Side-chain substitutions in a minibinder against a bacterial helix-turn-helix regulator

The site on this bacterial helix-turn-helix transcriptional regulator posed a problem of mixed chemistry. Its largely helical surface set aromatic and aliphatic side chains among glutamates and arginines, so a binder had to cover nonpolar groups while leaving the neighboring charges with either water or a partner. The binder was a helical miniprotein of 91 residues.

The target sequence was: MRDPEFREEYEALEPEYALIRQLIEIRREQNLTQAELARRIGIQRSHLARLESGDFNPTFQTLQKIAKGLGKKLTMTFS

The starting binder sequence was: SAEARRERAPRHLRRFARRLVGGADPEEVFREDARKIFEPLIGSEALFEAYKKHLEIQLESAIIDGLITREQAEEYARRFEEEWREFLREQ

This is the structural model for those sequences.
Amino acid sequence: MRDPEFREEYEALEPEYALIRQLIEIRREQNLTQAELARRIGIQRSHLARLESGDFNPTFQTLQKIAKGLGKKLTMTFS
Amino acid sequence: SAEARRERAPRHLRRFARRLVGGADPEEVFREDARKIFEPLIGSEALFEAYKKHLEIQLESAIIDGLITREQAEEYARRFEEEWREFLREQ
């Protein structure tokens, strides 16, 4: 039986984890270290490290900088 | 409360991951930090799985940066779940 607690708790955490996972996957695909990506998008490496670890809640503007630096579009939906 | 404990557990997980990839002795890290992560997770396999996924993401980031090998990352992830199962048996 599926655990209803798992679904609720996973969904509450999923947007943050999905963002971090996606960012790290793109870094892997492009063979970029944190330092290299931070330089490309114009943020401090320490800020990128904190974002990837979950210690930092990025502003919308920071997310837009990241997307632009990666050549990606930022899309968000409420569902 | 359960909600308050769940909000604090991510901080312990982040510390745990940082120490593992930062060159601390894995034996010390597991011994000192793992139970702080596991205690709030008692009764929720779903939350444990979410935390394991987050740890795996952090380990992958470290592989990309050359801080650990893939073999180390796989061992740390395997041990994290093994330690969780052992922790549950002790409860």
């Amino acid at each position: 039986m599926r655990d209803p607690e798992f679904r609720e708790e996973y969904e509450a955490l999923e947007p943050e984890y999905a963002l971090i996972r996606q960012l790290i996957e793109i870094r892997r695909e492009q063979n970029l270290t944190q330092a290299e990506l931070a330089r490309r998008i114009g943020i401090q490496r320490s800020h990128l490290a904190r974002l990837e670890s979950g210690d930092f809640n990025p502003t919308f503007q920071t997310l837009q900088k990241i997307a632009k630096g990666l050549g990606k579009k930022l899309t968000m939906t409420f569902s | 409360s359960a909600e308050a404990r769940r909000e604090r557990a991510p901080r312990h997980l982040r510390r745990f991951a940082r120490r593992l990839v930062g060159g601390a002795d894995p034996e010390e890290v597991f011994r000192e930090d793992a139970r702080k992560i596991f205690e709030p997770l008692i009764g929720s396999e779903a939350l444990f799985e979410a935390y394991k996924k987050h740890l795996e993401i952090q380990l992958e980031s470290a592989i990309i940066d050359g801080l650990i090998t893939r073999e180390q990352a796989e061992e740390y992830a395997r041990r994290f779940e093994e330690e969780w199962r052992e922790f549950l048996r002790e409860q």

All structures and binding effects described here were predicted by computation, and none was measured.

In the starting model, binder helix 3 supplied most of the interface. Its Ala46, Leu47 and His54 rested against target Phe6, Glu9 and Tyr17, respectively. Binder Ile57, Glu60, Ser61 and Ile64 followed the target helix from Arg21 to Arg28, and binder Asp65 paired with target Arg27. From binder helix 1, Arg6 formed a salt bridge with target Glu9, while Arg14 and Arg18 reached target Asp55. Each step was compared with the parent sequence, meaning the best design up to that point.

Step 1 made the substitution Glu60Ser in helix 3, and the result was a predicted loss. Binder Glu60 had lain against target Ile24 and Arg28, whereas the serine variant could not be placed reliably on the target. Serine was probably too short to cover the same surface, and it offered no negative charge near the arginine. The parent sequence was kept.

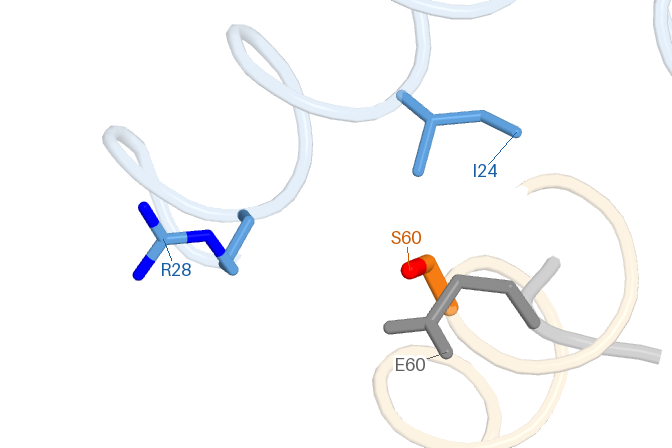
Glu60Ser is shown with target Ile24 and Arg28, with the old side chain in gray, the new one in orange and the target's residues in blue. Dashes in these pictures mark polar contacts in a single prediction; the text counts only contacts that most of the models share.

In step 2, Ile64Glu, one turn farther along helix 3, was disfavored by the calculation. The isoleucine had leaned on target Arg28, and no dependable complex emerged with glutamate. An acid might seem a natural partner for arginine, but arginine also has a hydrocarbon stem, and the result suggested that nonpolar contact mattered more here. Ile64 stayed.

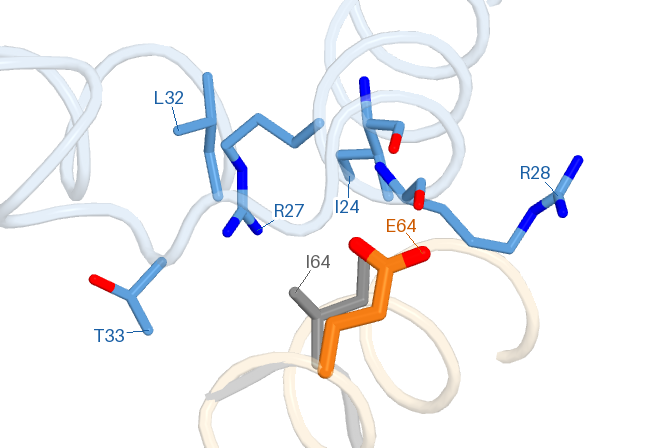
Ile64Glu is shown with target Ile24, Arg27, Arg28, Leu32 and Thr33, with the variant laid onto the earlier pose.

Step 3 combined Arg6Val in helix 1 with Ser61Gln in helix 3, and the variant was less likely to bind, by the model. Binder Arg6 had formed a salt bridge with target Glu9, and binder Ser61 had sat against target Ile24 while hydrogen bonding to Arg27 and Glu52. The variant's position was uncertain. Either the missing charge or crowding by the longer glutamine could have been responsible, and neither substitution was kept.

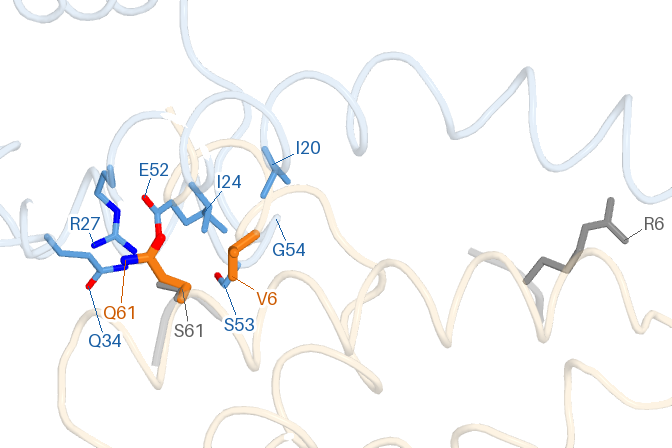
The Ser61Gln and Arg6Val variant is overlaid on the earlier pose, near target Ile24, Arg27 and Glu52.

Step 4, Arg14Asn in helix 1 with Ile64Asp in helix 3, gave a predicted loss and was set aside. Binder Arg14 had contacted target Ser53 and Gly54 and paired with Asp55, while binder Ile64 had covered target Arg28. The model did not settle on a binding arrangement. An acid at position 64 echoed step 2, although this pair could not separate its effect from that of the asparagine.

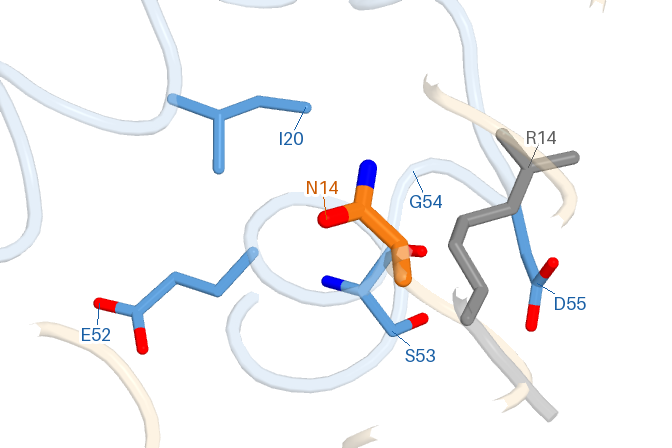
Arg14Asn is shown with target Ile20, Glu52, Ser53, Gly54 and Asp55.

Step 5 introduced Lys53Ile in helix 3, which left predicted binding about the same. The lysine had made no steady target contact. Isoleucine reached target Arg7, and binder Glu49 came against target Phe6, but these added contacts brought no clear advantage, so the parent sequence stood.

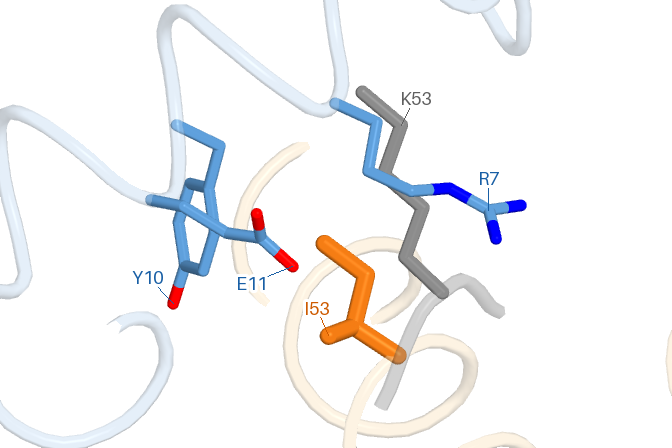
Lys53Ile is shown with target Arg7, Tyr10 and Glu11.

In step 6, Arg14Ile was roughly neutral in the calculation and was not adopted. Isoleucine kept the contacts with target Ser53 and Gly54, gave up the salt bridge to Asp55 and added contact with Tyr17. The binder shifted, bringing its Pro10 against target Tyr17 and breaking the bridge from its Arg6 to target Glu9. New nonpolar contact may have offset the lost ion pairs.

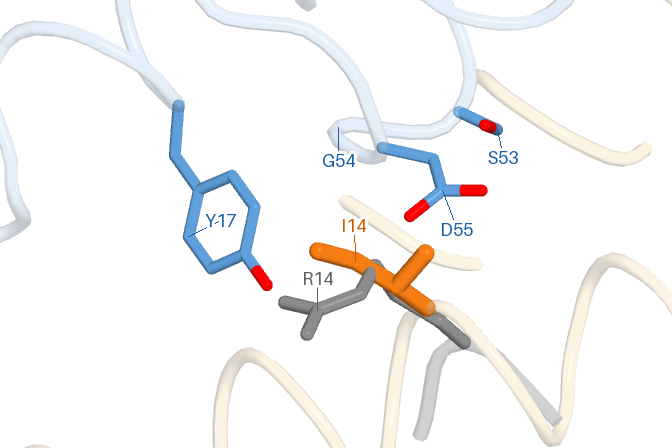
Arg14Ile is shown with target Tyr17, Ser53, Gly54 and Asp55.

Step 7 paired Ala2Arg in helix 1 with Glu90Arg in helix 4, with no appreciable predicted change. Neither position engaged the target steadily before or after, which probably explained the indifference, although the salt bridge from binder Arg6 to target Glu9 disappeared. The parent sequence was retained.

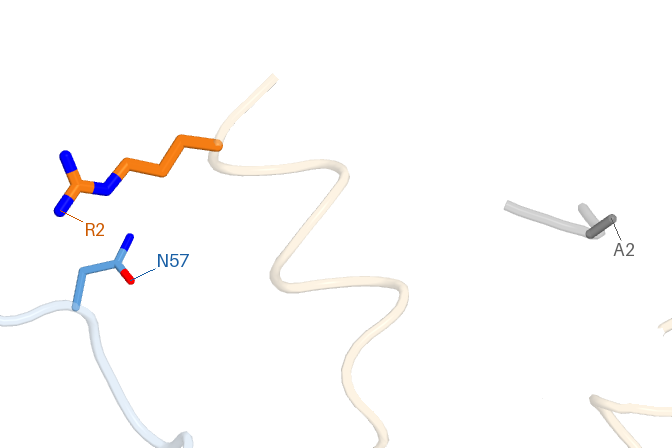
Ala2Arg is shown with target Asn57, with the old binder laid onto the new pose.

Step 8 placed Leu47Arg and Ile57Arg in helix 3, and the calculation disfavored the pair. Binder Leu47 had rested on target Glu9, and binder Ile57 on target Arg21 and Ile24. No trustworthy placement was found for the variant. Arginine at 57 would plausibly have put charge against a nonpolar side chain and beside another arginine, but its share of the loss was not isolated. Both substitutions were dropped.

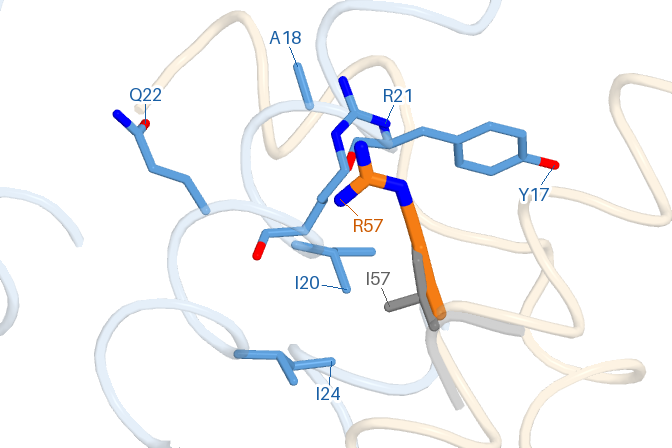
Ile57Arg is overlaid on the earlier pose, among target Tyr17, Ile20, Arg21 and Ile24.

In step 9, Ala46Val and Ser61Tyr, toward opposite ends of helix 3, produced a predicted loss and were not kept. Binder Ala46 had touched target Phe6, and binder Ser61 had hydrogen bonded to target Arg27 and Glu52. The new contacts could not be assigned with confidence. As in step 3, a larger residue may not have fitted the serine's space, though a cost from valine could not be excluded.

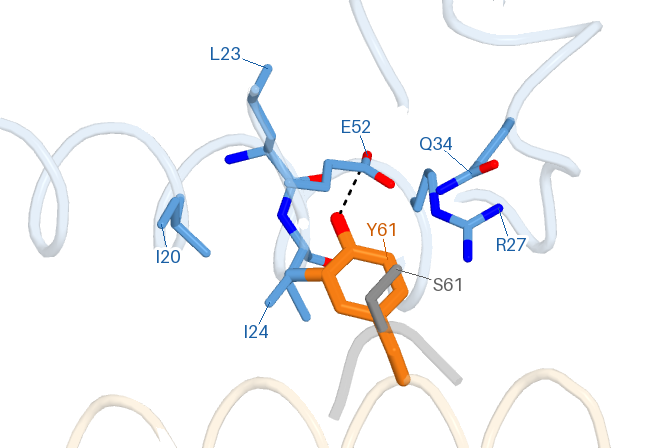
Ser61Tyr is shown among target Ile20, Leu23, Ile24, Arg27, Gln34 and Glu52.

Step 10 made Ser44Asn in the loop before helix 3, and the variant was about as likely to bind as its parent, by the model. Serine had no steady partner, whereas asparagine hydrogen bonded to target Glu9. Binder Arg6 lost its salt bridge to that same glutamate, so one polar interaction seemed to have replaced another. The starting design remained the parent sequence.

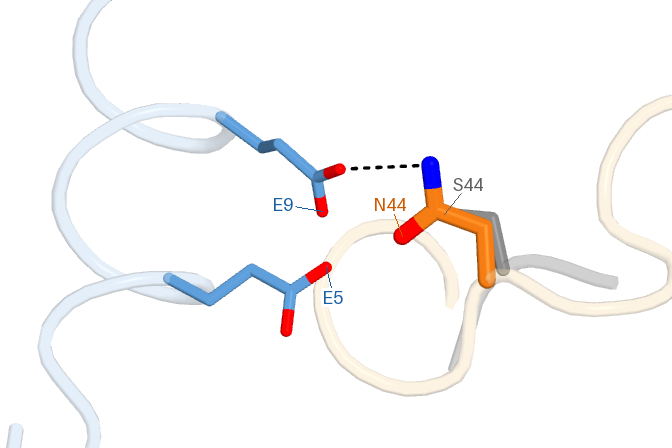
Ser44Asn is shown with target Glu5 and Glu9.

Step 11 made Ala46Leu near the start of helix 3, and the result was a predicted gain. Where alanine had met target Phe6, leucine lay against target Arg7 and Tyr10, and binder Arg6 picked up contact with Phe6. The longer nonpolar side chain probably reached aromatic and aliphatic surface that a methyl group could not. This variant became the parent sequence.

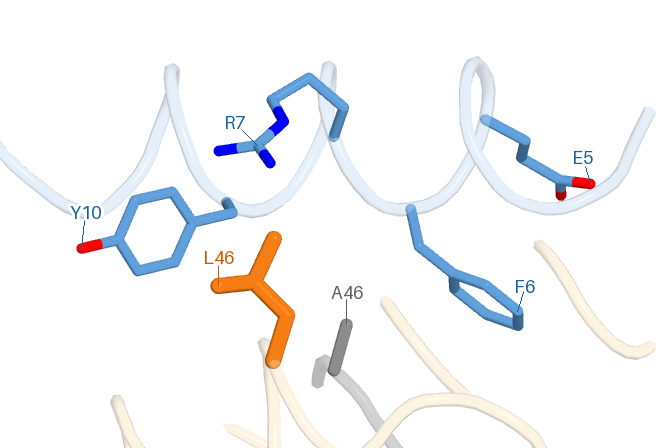
Ala46Leu is shown with target Glu5, Phe6, Arg7 and Tyr10.

In step 12, Glu3Arg in helix 1 was favored by the calculation and carried forward. The glutamate had no steady contact, and arginine only grazed target Glu5. Close packing was lost between binder Arg6 and target Glu9, and between binder Leu46 and target Arg7. Direct contacts therefore did not explain the gain, but reversing a negative charge near an acidic stretch of the target may have improved the electrostatics.

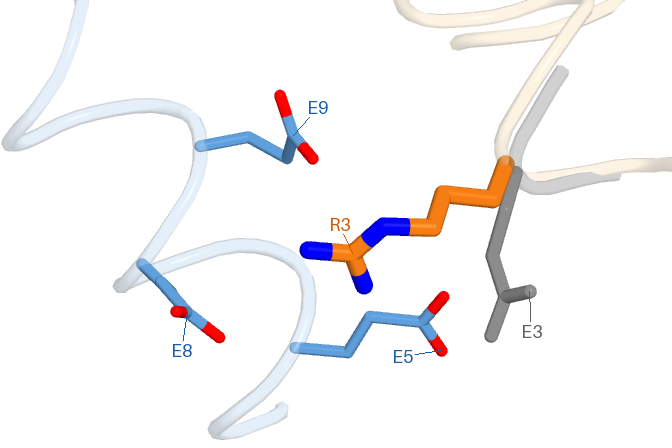
Glu3Arg is shown with target Glu5, Glu8 and Glu9.

Step 13 combined Lys53Glu and Ile57Leu in helix 3, making the design more likely to bind, by the model. Binder Lys53 had just brushed target Arg21, a like charge, and glutamate now formed a salt bridge with it. Leucine kept the isoleucine's contacts with target Arg21 and Ile24 and extended to Ile20. Binder Glu60 gained contact with target Ile24, and the backbone of binder Ser61 hydrogen bonded to target Arg27. Meanwhile, binder Arg6 lost a salt bridge to target Glu5, and binder His54 lost contact with target Ile20. Charge pairing, a better nonpolar fit or both could have accounted for the gain, and the substitutions entered the parent sequence together.

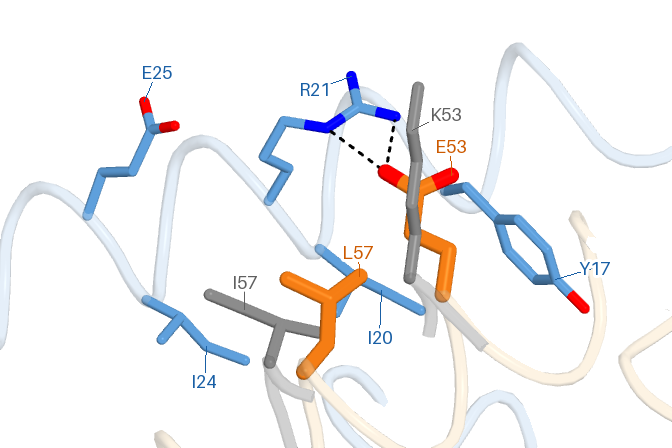
Ile57Leu and Lys53Glu are shown with target Tyr17, Ile20, Arg21, Ile24 and Glu25.

Step 14, His54Asp with Glu60Arg in helix 3, gave a large predicted loss. Binder His54 had lain against target Tyr17 and Ser53 and hydrogen bonded to the Ser53 backbone. Binder Glu60 had contacted target Ile24 and formed a salt bridge with Arg28. The variant had no well-defined position. Aspartate removed the ring, and arginine presumably turned attraction into repulsion, so either could have done the damage. The parent sequence was unchanged.

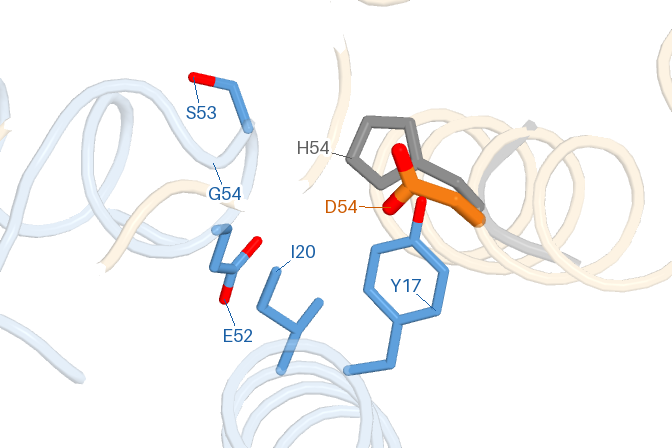
His54Asp is overlaid on the earlier pose, near target Tyr17, Ile20, Glu52, Ser53 and Gly54.

In step 15, Glu45Arg and Ser61Asp, both in helix 3, were strongly disfavored by the calculation and discarded. Binder Glu45 had made only glancing contact with target Asp3, while binder Ser61 had been held among target Ile24, Arg27 and Glu52. No reliable complex was obtained. A carboxylate forced beside target Glu52 seemed the likelier cause, although Ser61 had again been changed along with another residue.

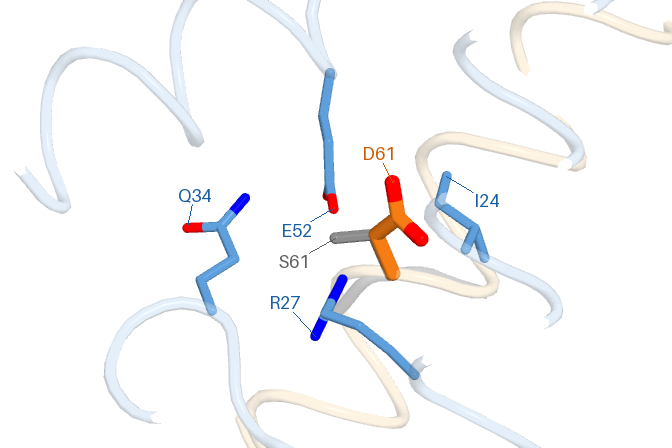
Ser61Asp is overlaid on the earlier pose, with target Ile24, Arg27, Gln34 and Glu52.

Step 16 made Ile64Asp alone, and the variant was far less likely to bind, by the model. The isoleucine had spanned target Arg27 and Arg28, and with aspartate the binder could not be positioned with confidence. This agreed with steps 2 and 4: an acid apparently could not replace the nonpolar cover over these arginines. Ile64 was retained.

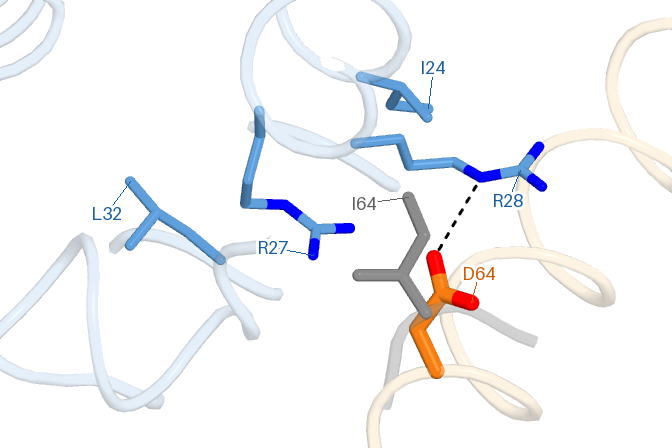
Ile64Asp is shown with target Ile24, Arg27, Arg28 and Leu32.

Step 17 paired Pro40Lys in helix 2 with Gly43Tyr in the following loop, for a predicted loss. Binder position 40 only skimmed target Phe6 with either residue. The glycine had lightly touched target Asp3 and Phe6, and tyrosine made fuller contact with Phe6, so the contacts did not explain the result. Proline and glycine both have unusual backbone preferences, and replacing them may have strained the turn into helix 3. Neither substitution was kept.

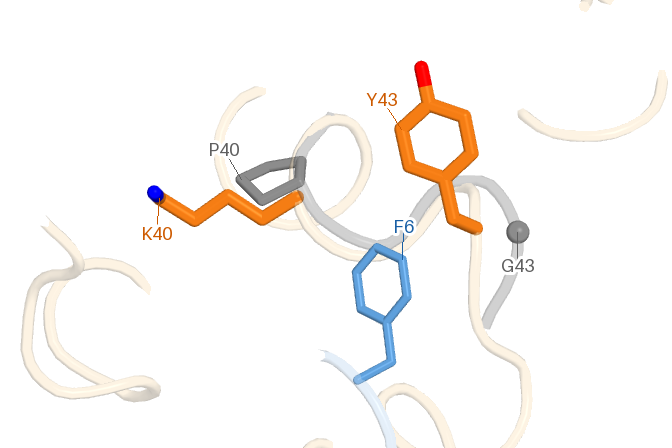
Gly43Tyr and Pro40Lys are shown with target Phe6.

In step 18, Pro10Gln in helix 1 brought a predicted gain and was adopted. Proline had no steady target contact, and glutamine made only marginal ones with target Glu16 and Gly54. Elsewhere, binder Ala2 settled against target Glu5 and Phe6, and binder Arg3 against target Glu9, while binder Arg14 lost contact with target Gly54. Proline interrupts helical hydrogen bonding, so its removal may have let helix 1 lie more closely along the target.

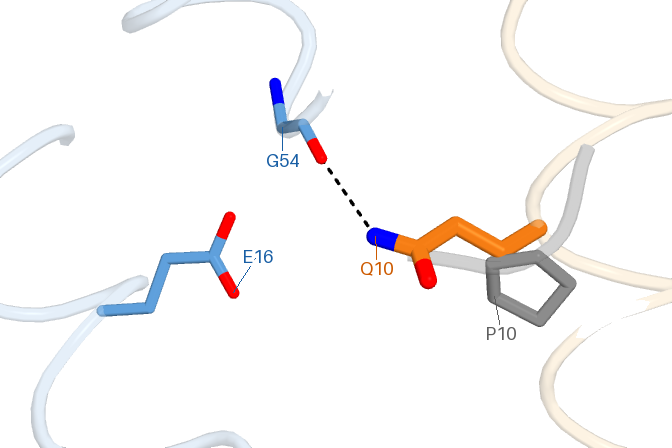
Pro10Gln is shown with target Glu16 and Gly54.

The best design of the series carried Glu3Arg, Pro10Gln, Ala46Leu, Lys53Glu and Ile57Leu. It was far more likely to bind than the start, by the model, and its interface was predicted with confidence.

Its sequence was: SARARRERAQRHLRRFARRLVGGADPEEVFREDARKIFEPLIGSELLFEAYKEHLELQLESAIIDGLITREQAEEYARRFEEEWREFLREQ

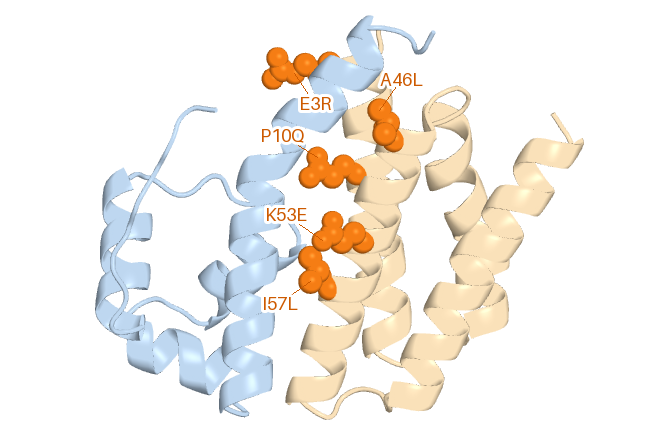
The whole final complex is shown with the target in pale blue, the binder in pale orange and the side chains that differ from the start as orange spheres.

Taken together, the predictions favored an interface carried by binder helix 3. Its nonpolar anchors were Leu46 against target Tyr10, Leu47 among target Phe6, Glu9 and Tyr10, Leu57 across target Ile20, Arg21 and Ile24, and Ile64 over target Arg27 and Arg28. The ring of binder His54 met target Tyr17, and the small hydroxyl side chain of binder Ser61 fitted between target Arg27 and Glu52. Binder acids completed this face, with Glu53 paired to target Arg21, Glu60 to target Arg28, and Asp65, which was never varied, to target Arg27 and Arg45. On helix 1, the predictions favored glutamine over proline at position 10 and arginine at position 3, which joined binder Arg6 beside target Glu9. Position 14 tolerated either arginine or isoleucine.

The clearest things to avoid, by the calculation, were an acid at binder position 64 and shortening Glu60 to serine. Larger or acidic residues at 61, arginine at 47, 57 or 60, aspartate at 54 and replacement of Pro40 and Gly43 were also disfavored, though only in paired substitutions. Added contacts alone did not ensure a predicted gain, and the target's arginines called for nonpolar cover as well as opposite charge.